The target is asparagine synthetase B from Bacteroidota, possibly a single domain of it: MKTKALLLLMLVTFIGYGQKSPAETAEGTVDGVHITIDYGSPRVNGRTIYGNLVPYGKIWRAGANKNTTIKFDKEVSIEGKKIPAGKYGFFIIPNENGSWTAIFNKKNDGWGAYDYKESDDALRLDVEAHNTDENKEELMFKVTEDAIKFAWADKYLKLKLK

The starting nanobody, numbered sequentially along its chain: QVQLVESGGGLVQPGGSLRLSCAASGFTFSDYYMTWVRQAPGKGPEWIAVISDDGKTRRTDSTKGRFTISRDNAKNTLYLQMTSLKPEDTALYYCAKLNVVTGGIEYRGPGTQVTVSS

Here is the predicted structure of the unmutated complex.
């Protein structure tokens, strides 16, 4: 019994460091609005992320492989700005000054940023990028009681829903 | 050492067909999105099609559905089936490994020439 558990831990350790960026879903409800986030979850893998892999000042799909989408089943306010119910492509523009742009785009089925057009934006928000306490090896979204949170590597964002 | 080696190009008559292959090595092929790009003389590169790690595809409208991307993960090989070829399809065709985070080209092969002429 204990030997089986130890072997499983060793196997998981070896398997967990592949090159894959698994597809993930984050879900939650804030004030009766159901939120679904579908995304790819890349790993840091010893790389420098912001300013290198993910350049500053460039539009980024905030994930890996297919574009990140965020769906709201009802109208919602994000950082005090309303956005209709719907499914949106989600993008980030990282900025070295710490004021990042979060973008909700009406085109929700693109692959990478090369399909992106600013004219399709439903909402753009300037948000503060905060330093994480520890390296966040896996890119992750979370829906909390009052916010959408994004974290990867040494930065996190919090988009407050009202 | 990532390597991508294209083959299957050549001279073909208008209306003909070709199947391009791209042999991949030096990375876990089945983990990555792959793409075909072409570059005609005097033009910039033109994206043709992309295929996900699990085989879902998207293609440019400019080829009007005549080109089909596919992959065989067991053979580490990417394919482009080209049909109803036209002189304007004359170009250097190359495959590329996409960066999973940005979606940009991370590595590309040297390409295979396709020439469509009478």
């Amino acid at each position: 019994m204990k030997t089986k558990a130890l072997l499983l831990l060793m196997l998981v350790t070896f398997i967990g460091y592949g090159q894959k960026s698994p597809a993930e879903t984050a879900e939650g409800t804030v004030d009766g609005v159901h939120i679904t986030i579908d995304y790819g979850s890349p790993r840091v893998n010893g790389r420098t992320i912001y300013g290198n892999l993910v350049p500053y000042g460039k539009i980024w799909r905030a994930g890996a492989n297919k574009n990140t989408t965020i769906k709201f089943d009802k109208e919602v306010s994000i950082e005090g700005k309303k956005i209709p119910a719907g499914k949106y492509g989600f993008f980030i523009i990282p900025n070295e000054n710490g004021s990042w742009t979060a973008i909700f785009n009406k085109k929700n089925d693109g692959w990478g940023a090369y399909d992106y057009k600013e004219s399709d934006d439903a909402l753009r928000l300037d948000v503060e990028a905060h330093n994480t306490d520890e390296n966040k090896e896996e890119l992750m979204f979370k829906v909390t009681e009052d916010a959408i949170k994004f974290a990867w590597a040494d930065k996190y964002l919090k988009l407050k829903l009202k | 050492q990532v390597q991508l080696v294209e083959s299957g190009g050549g001279l073909v008559q208008p209306g003909g067909s070709l199947r391009l292959s791209c042999a991949a090595s030096g990375f876990t092929f089945s983990d990555y999105y792959m793409t075909w790009v072409r570059q005609a003389p005097g033009k910039g590169p033109e994206w043709i099609a992309v295929i996900s790690d699990d085989g879902k595809t998207r293609r440019t409208d400019s080829t009007k559905g005549r080109f089909t991307i596919s992959r065989d993960n067991a053979k580490n090989t990417l394919y482009l089936q080209m049909t109803s070829l036209k002189p304007e399809d004359t170009a250097l065709y190359y495959c590329a490994k996409l960066n999973v985070v940005t979606g940009g080209i991370e590595y590309r092969g040297p390409g295979t020439q396709v020439t469509v002429s009478s």

All structures and outcomes here are computed predictions, and none has been measured.

The first candidate is p.Gly103Leu, in CDR3, where the binder's glycine only grazes target Arg61. The predicted verdict is improved binding, and this becomes the baseline. Leu103 rests against Arg61, and its backbone hydrogen-bonds to target Tyr114. The added contact probably outweighs the loss of a backbone hydrogen bond from binder Asn99 to Arg61 and the approach of binder Lys56 to the like-charged target Lys66.

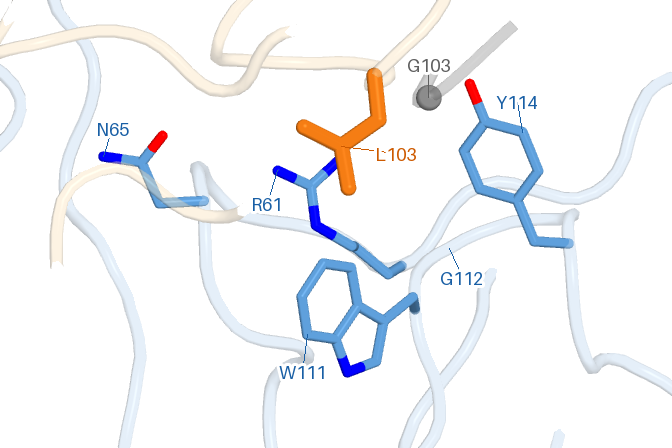
Replacement p.Gly103Leu, with the old residue in gray, the new in orange, and target Arg61, Trp111 and Tyr114 in blue. Here and below, any dashes link polar atoms that lie close in one sampled model; the discussion ignores those that don't recur across predictions.

In CDR1, p.Tyr33Leu replaces a ring that lies against target Asn65 and Trp111 and hydrogen-bonds to the backbone of target Lys66. If we introduce it, we can expect much looser binding. No reliable pose emerges. Leucine lacks both the flat ring and the hydroxyl, and either loss could matter.

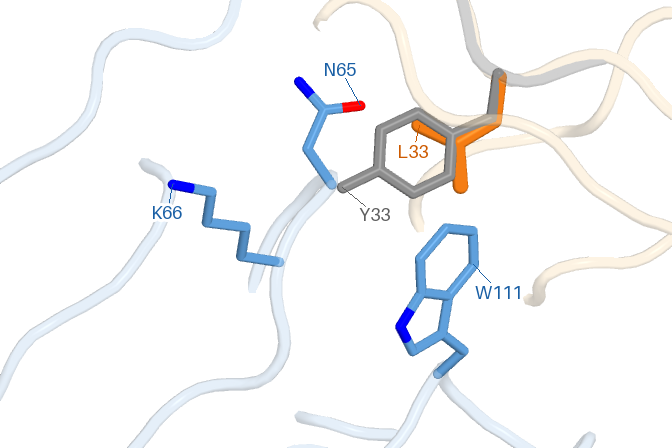
Replacement p.Tyr33Leu, laid onto the baseline pose beside target Asn65, Lys66 and Trp111.

Candidate p.Tyr32Asn/p.Thr57Asn/p.Leu103Glu changes two residues that brush target Gln19 and Trp111, respectively, along with the leucine on target Arg61. Carrying these, the binder is predicted to bind far worse than the baseline. Its placement is uncertain, so there is no evidence that glutamate pairs with Arg61, and the loss cannot be assigned to one replacement.

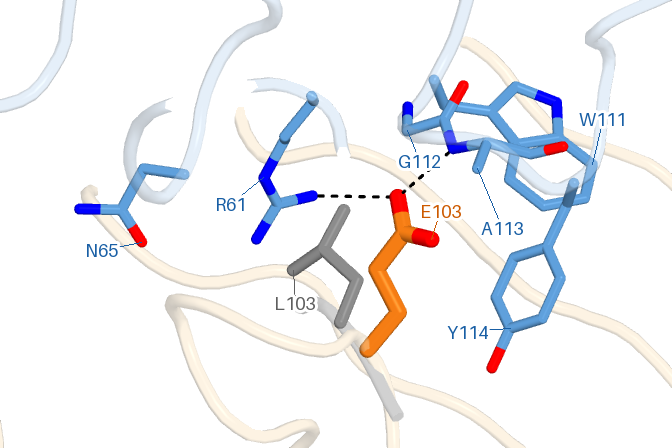
Replacement p.Leu103Glu, with target Arg61, Trp111 and Tyr114.

In CDR2, p.Lys56Phe replaces a lysine that touches target Trp111 and sits near target Lys66. The computed verdict is reduced binding, with no dependable pose. Removing a like-charge pairing is not enough here, perhaps because the site suits a flexible polar side chain better than a rigid ring.

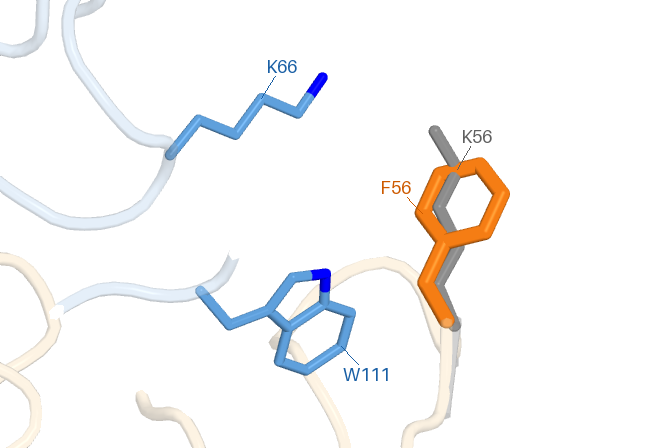
Replacement p.Lys56Phe, laid onto the baseline pose beside target Lys66 and Trp111.

Candidate p.Leu103Trp enlarges the residue that meets target Arg61 and bonds through its backbone to target Tyr114. If we introduce it, modelled binding is much looser. The complex is not reliably placed, but a plausible reading is that the indole is too bulky for a space that accepts leucine.

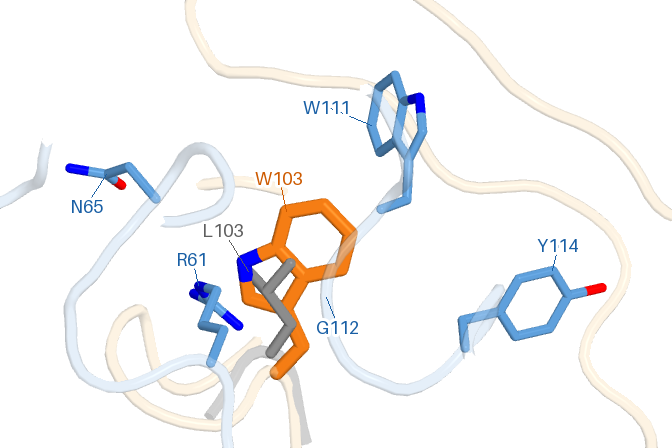
Replacement p.Leu103Trp, with target Arg61, Trp111 and Tyr114.

Next comes p.Tyr32Thr/p.Leu98Val/p.Val101Leu. Binder Tyr32 skims target Gln19, and binder Leu98 leans on target Tyr114. Binder Val101 nestles among target Pro42, Leu53, Trp60 and Trp152, its backbone bonded to target Trp60 and Arg61. With these replacements, the binder is expected to bind far worse than the baseline, and it finds no convincing pose. Crowding of the valine's hydrophobic pocket is a reasonable suspicion, though that change is not tested alone.

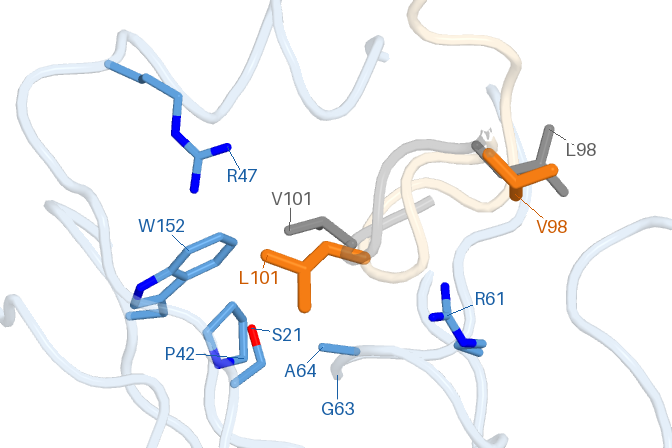
Replacements p.Leu98Val/p.Val101Leu, laid onto the baseline pose near target Pro42, Arg61 and Trp152.

Candidate p.Tyr33Arg/p.Leu98Ile/p.Thr102Ser alters the tyrosine at target Asn65, Lys66 and Trp111, the leucine on target Tyr114, and a threonine against target Val54. The predicted verdict is greatly reduced binding. No trustworthy contacts can be read. Losing the tyrosine may be sufficient, as it is with leucine at that position, but the other replacements could contribute.

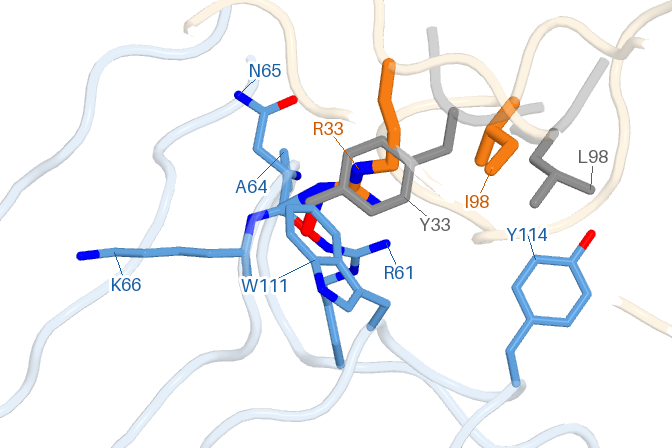
Replacements p.Tyr33Arg/p.Leu98Ile, with target Asn65, Lys66, Trp111 and Tyr114.

In p.Ser52Ile/p.Arg58Asn/p.Val101Asp, the outgoing serine and arginine both touch target Trp111, and the valine fills the hydrophobic pocket. The arginine also forms a salt bridge with target Asp115 and bonds to the backbone of target Asp109, while lying near the positive target Lys107. If we introduce the set, we can expect much looser binding. The pose is unresolved. Burying a carboxylate in the pocket is probably costly, and losing the salt bridge may add to the cost.

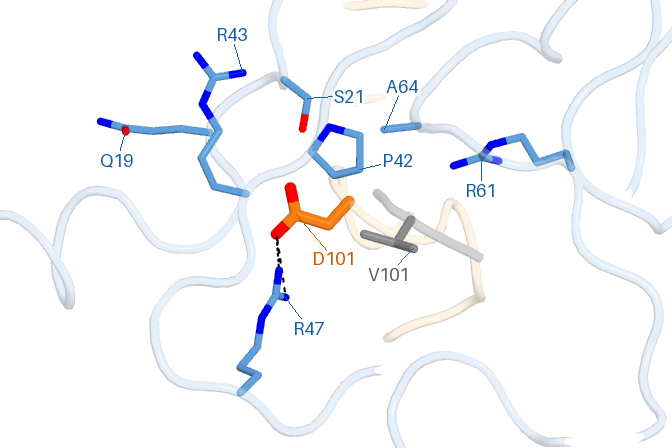
Replacement p.Val101Asp, with target Pro42, Arg47, Arg61 and Ala64.

Candidate p.Arg58Lys/p.Val100Asp changes the same arginine and a CDR3 valine that touches target Ala64 and bonds through its backbone to target Arg61 and Asn65. Carrying both, the binder is predicted to bind far better than the baseline, and both are carried forward. Asp100 keeps the valine's contacts, adding a salt bridge with target Arg47 and a hydrogen bond to target Ser21. Lys58 retains target Trp111 and Asp115, losing both the Asp109 bond and the proximity to Lys107. Satisfying the polar groups around position 100 is a likely source of the gain, although the two effects are not separated.

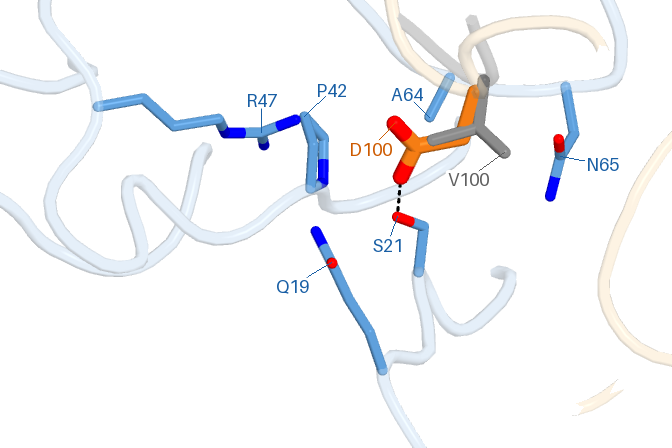
Replacement p.Val100Asp, with target Ser21, Arg47, Ala64 and Asn65.

Candidate p.Lys58Tyr/p.Asn99Gly/p.Asp100Gln replaces the partners of target Asp115 and Arg47, plus an asparagine in faint contact with target Arg47 and Leu53. The computed verdict is improved binding, and all three enter the baseline. Tyr58 lies against target Gly110 and Trp111 and hydrogen-bonds to the backbones of target Asp109 and Gly110. Gln100 keeps the backbone bonds and the Ser21 bond, fits against target Gln19, Ser21 and Asn65, and bonds to the Gln19 backbone. Gly99 has no lasting contact.

Nearby, target Trp111 trades contact with binder Tyr33, Ser52 and Lys56 for framework Trp47. Binder Lys56 gains a bond to the target Asp109 backbone, and the backbone of binder Thr102 gains one to target Tyr114. Close fit and neutral hydrogen bonds appear to more than repay the lost salt bridges, with the credit belonging to the set.

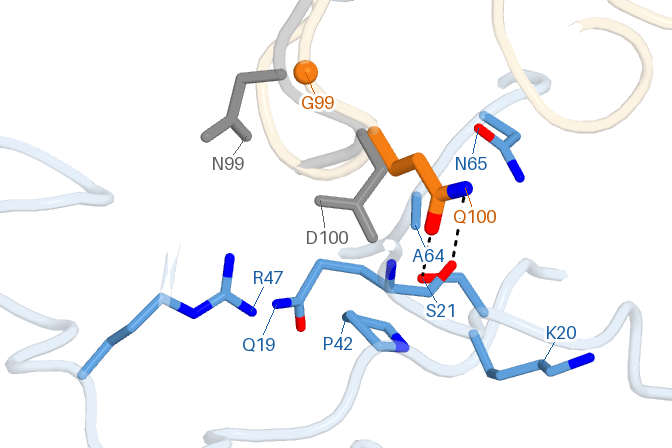
Replacements p.Asn99Gly/p.Asp100Gln, with target Gln19, Ser21, Arg47 and Asn65.

Replacement p.Tyr32Arg removes a CDR1 tyrosine that now hydrogen-bonds to the backbone of target Gln19. If we introduce it, predicted binding holds about steady, and the baseline keeps tyrosine. Arg32 only brushes target Gly18. Binder Gln100 shifts its packing from target Gln19 to Lys20, which also gains contact with binder Asp31 and a salt bridge with binder Asp53. These gains and losses may roughly cancel.

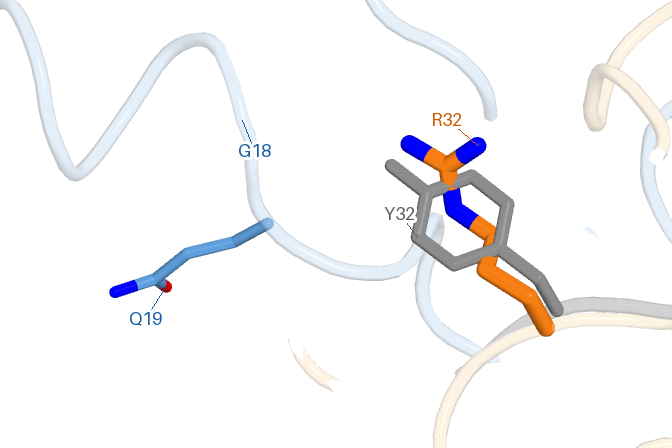
Replacement p.Tyr32Arg, with target Gly18 and Gln19.

Candidate p.Val50Ile/p.Thr102Val enlarges a valine on target Trp111 and removes the hydroxyl from the threonine whose backbone bonds to target Tyr114. Carrying the pair, the binder is modelled as binding far worse than the baseline. Ile50 still meets Trp111, while the Val102 backbone bonds to target Arg61 instead. Binder Tyr32 and Lys56 lose their bonds to the target backbone, and binder Tyr58 loses its packing against target Gly110. These small changes seem to shift the binder's seating across the site.

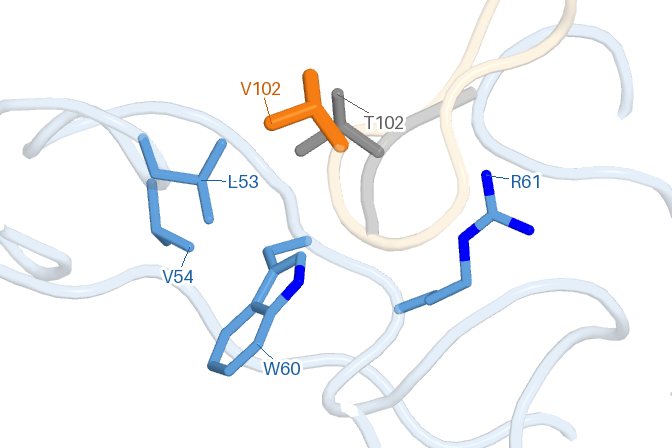
Replacement p.Thr102Val, with target Leu53, Val54, Trp60 and Arg61.

Within CDR3, p.Gln100Ser/p.Thr102Phe/p.Leu103Ile changes the glutamine reaching target Gln19 and Ser21 and the residues whose backbones bond to target Tyr114, with the leucine now also against target Trp111. The predicted verdict is sharply reduced binding, without a credible pose. Shorter reach at 100, bulk at 102 or branching near the backbone at 103 could each disturb the loop.

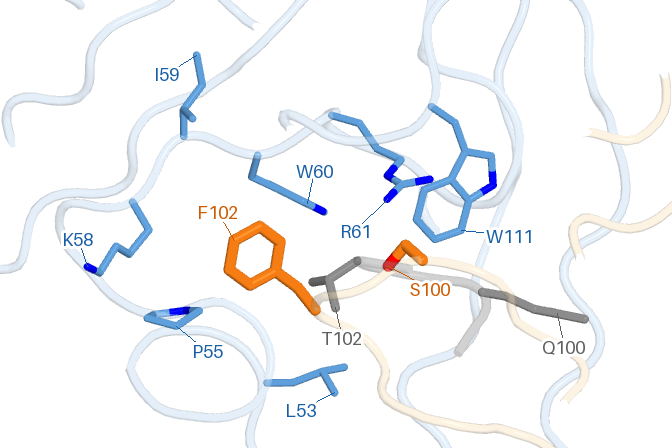
Replacements p.Gln100Ser/p.Thr102Phe, with target Leu53, Trp60, Arg61 and Trp111.

Candidate p.Tyr58Arg/p.Gln100Glu puts charges in place of the tyrosine along target Asp109 to Trp111 and the glutamine at target Gln19 and Ser21. If we introduce them, computed binding is much looser. Arg58 forms a salt bridge with target Asp115 but approaches target Lys107, and Glu100 pairs with target Arg47. The hydrogen bonds made by the old side chains disappear, as do those from binder Tyr32 and Lys56 to the target backbone. This again suggests that the neutral network is worth more than the salt bridges.

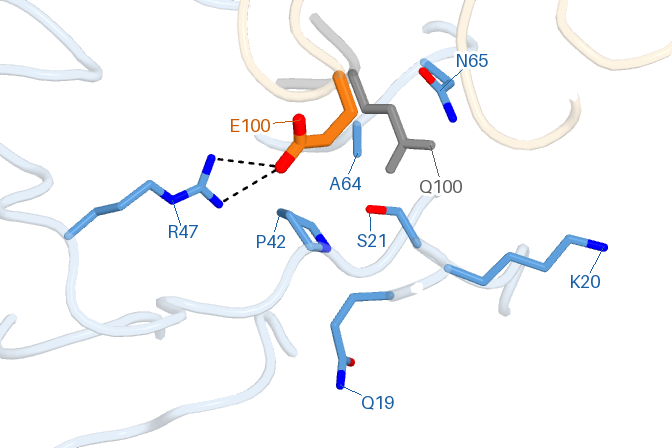
Replacement p.Gln100Glu, with target Gln19, Ser21, Arg47 and Ala64.

Candidate p.Val101Trp/p.Thr102Ser replaces the pocket valine and the neighboring threonine bonded to target Tyr114. With both, the binder is predicted to bind far worse than the baseline and cannot be placed reliably. Tryptophan probably overfills the pocket. That fits the loss seen with leucine there, though every replacement of Val101 comes with other changes.

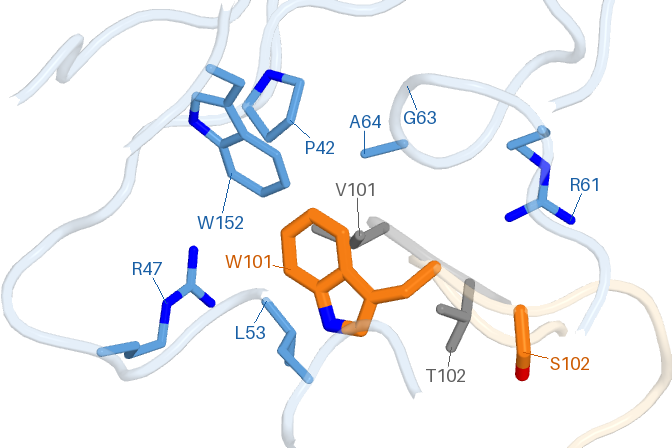
Replacements p.Val101Trp/p.Thr102Ser, with target Pro42, Leu53, Arg61 and Trp152.

In p.Tyr33Phe/p.Val50Ile/p.Leu103Met, the outgoing tyrosine touches target Asn65 and bonds to the target Lys66 backbone, while the valine and leucine meet target Trp111. The modelled verdict is greatly reduced binding. Phe33 contacts Asn65, Lys66 and Trp111, and Ile50 and Met103 each touch Trp111 and target Tyr114. However, the hydroxyl's bond is gone, and binder Tyr32, Lys56 and Tyr58 suffer the same losses as in the other Ile50 candidate. Ile50 is therefore a suspect, though not isolated, and extra packing seems a poor exchange for hydrogen bonds.

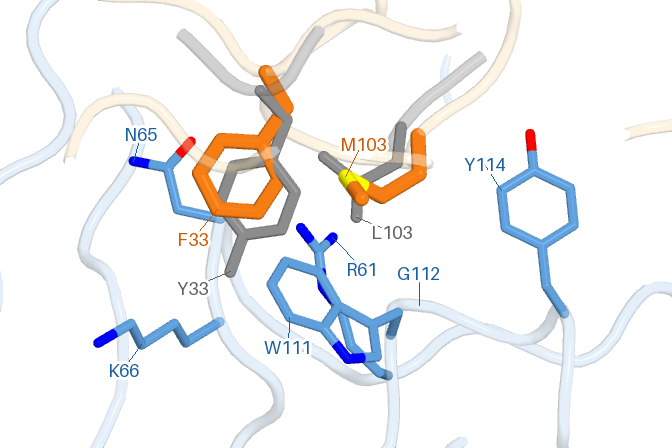
Replacements p.Tyr33Phe/p.Leu103Met, with target Asn65, Lys66, Trp111 and Tyr114.

Candidate p.Asp31Glu/p.Tyr33Ile/p.Tyr58Arg changes an aspartate that skims target Asn65 and the tyrosines bonded to the target backbone at Lys66, Asp109 and Gly110. Carrying these, the binder is expected to bind far worse than the baseline. There is no reliable pose to explain the result, but removing both tyrosines is a likelier cause than lengthening the peripheral aspartate.

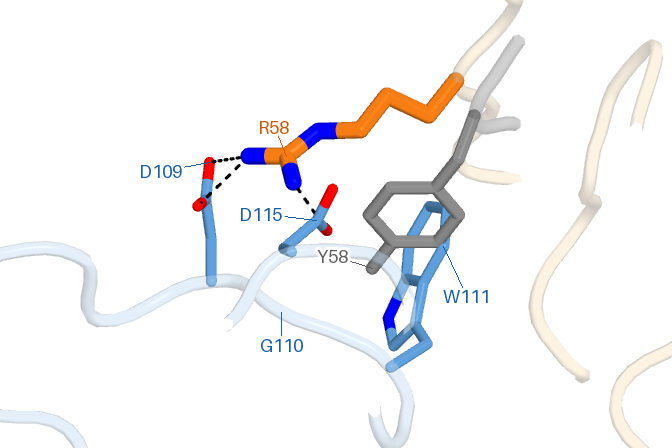
Replacement p.Tyr58Arg, with target Asp109, Gly110, Trp111 and Asp115.

The best design in the series differs from the start by p.Arg58Tyr/p.Asn99Gly/p.Val100Gln/p.Gly103Leu. Its interface is modelled with confidence, and it is predicted to bind far better than the starting nanobody.

Its sequence: QVQLVESGGGLVQPGGSLRLSCAASGFTFSDYYMTWVRQAPGKGPEWIAVISDDGKTYRTDSTKGRFTISRDNAKNTLYLQMTSLKPEDTALYYCAKLGQVTLGIEYRGPGTQVTVSS

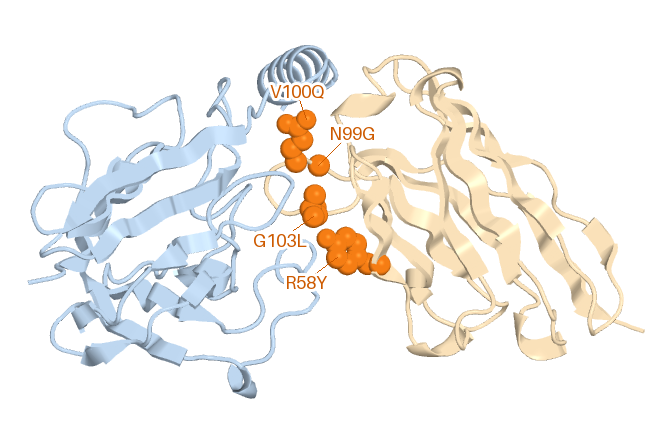
The whole final complex, with the target pale blue, the binder pale orange, and side chains that differ from the start as orange spheres.

The predictions favor a binder whose CDR3 combines a snug fit with backbone hydrogen bonds. Position 101 appears to need a small hydrophobic side chain, valine here, for the pocket formed by target Pro42, Leu53, Trp60 and Trp152. Position 100 does best with glutamine reaching target Gln19 and Ser21, in the company of binder Gly99 and Tyr58. Binder Thr102 and Leu103 hold target Tyr114 through their backbones, and leucine at 103 is the only replacement whose predicted benefit is shown alone.

Outside CDR3, the predictions favor tyrosines at binder positions 33 and 58, each offering a ring for packing and a hydroxyl for the target's backbone. Binder Trp47 and Val50 provide a hydrophobic surface for target Trp111, and binder Lys56 supplies a hydrogen bond and a salt bridge to target Asp109. Binder position 32 is more forgiving, accepting arginine with little predicted change.

The clearest things to avoid, each tested singly, are leucine at 33, phenylalanine at 56 and tryptophan at 103. Combined replacements also argue against bulk or charge at 101, isoleucine at 50, and trading the neutral hydrogen bonds at 58 and 100 for salt bridges.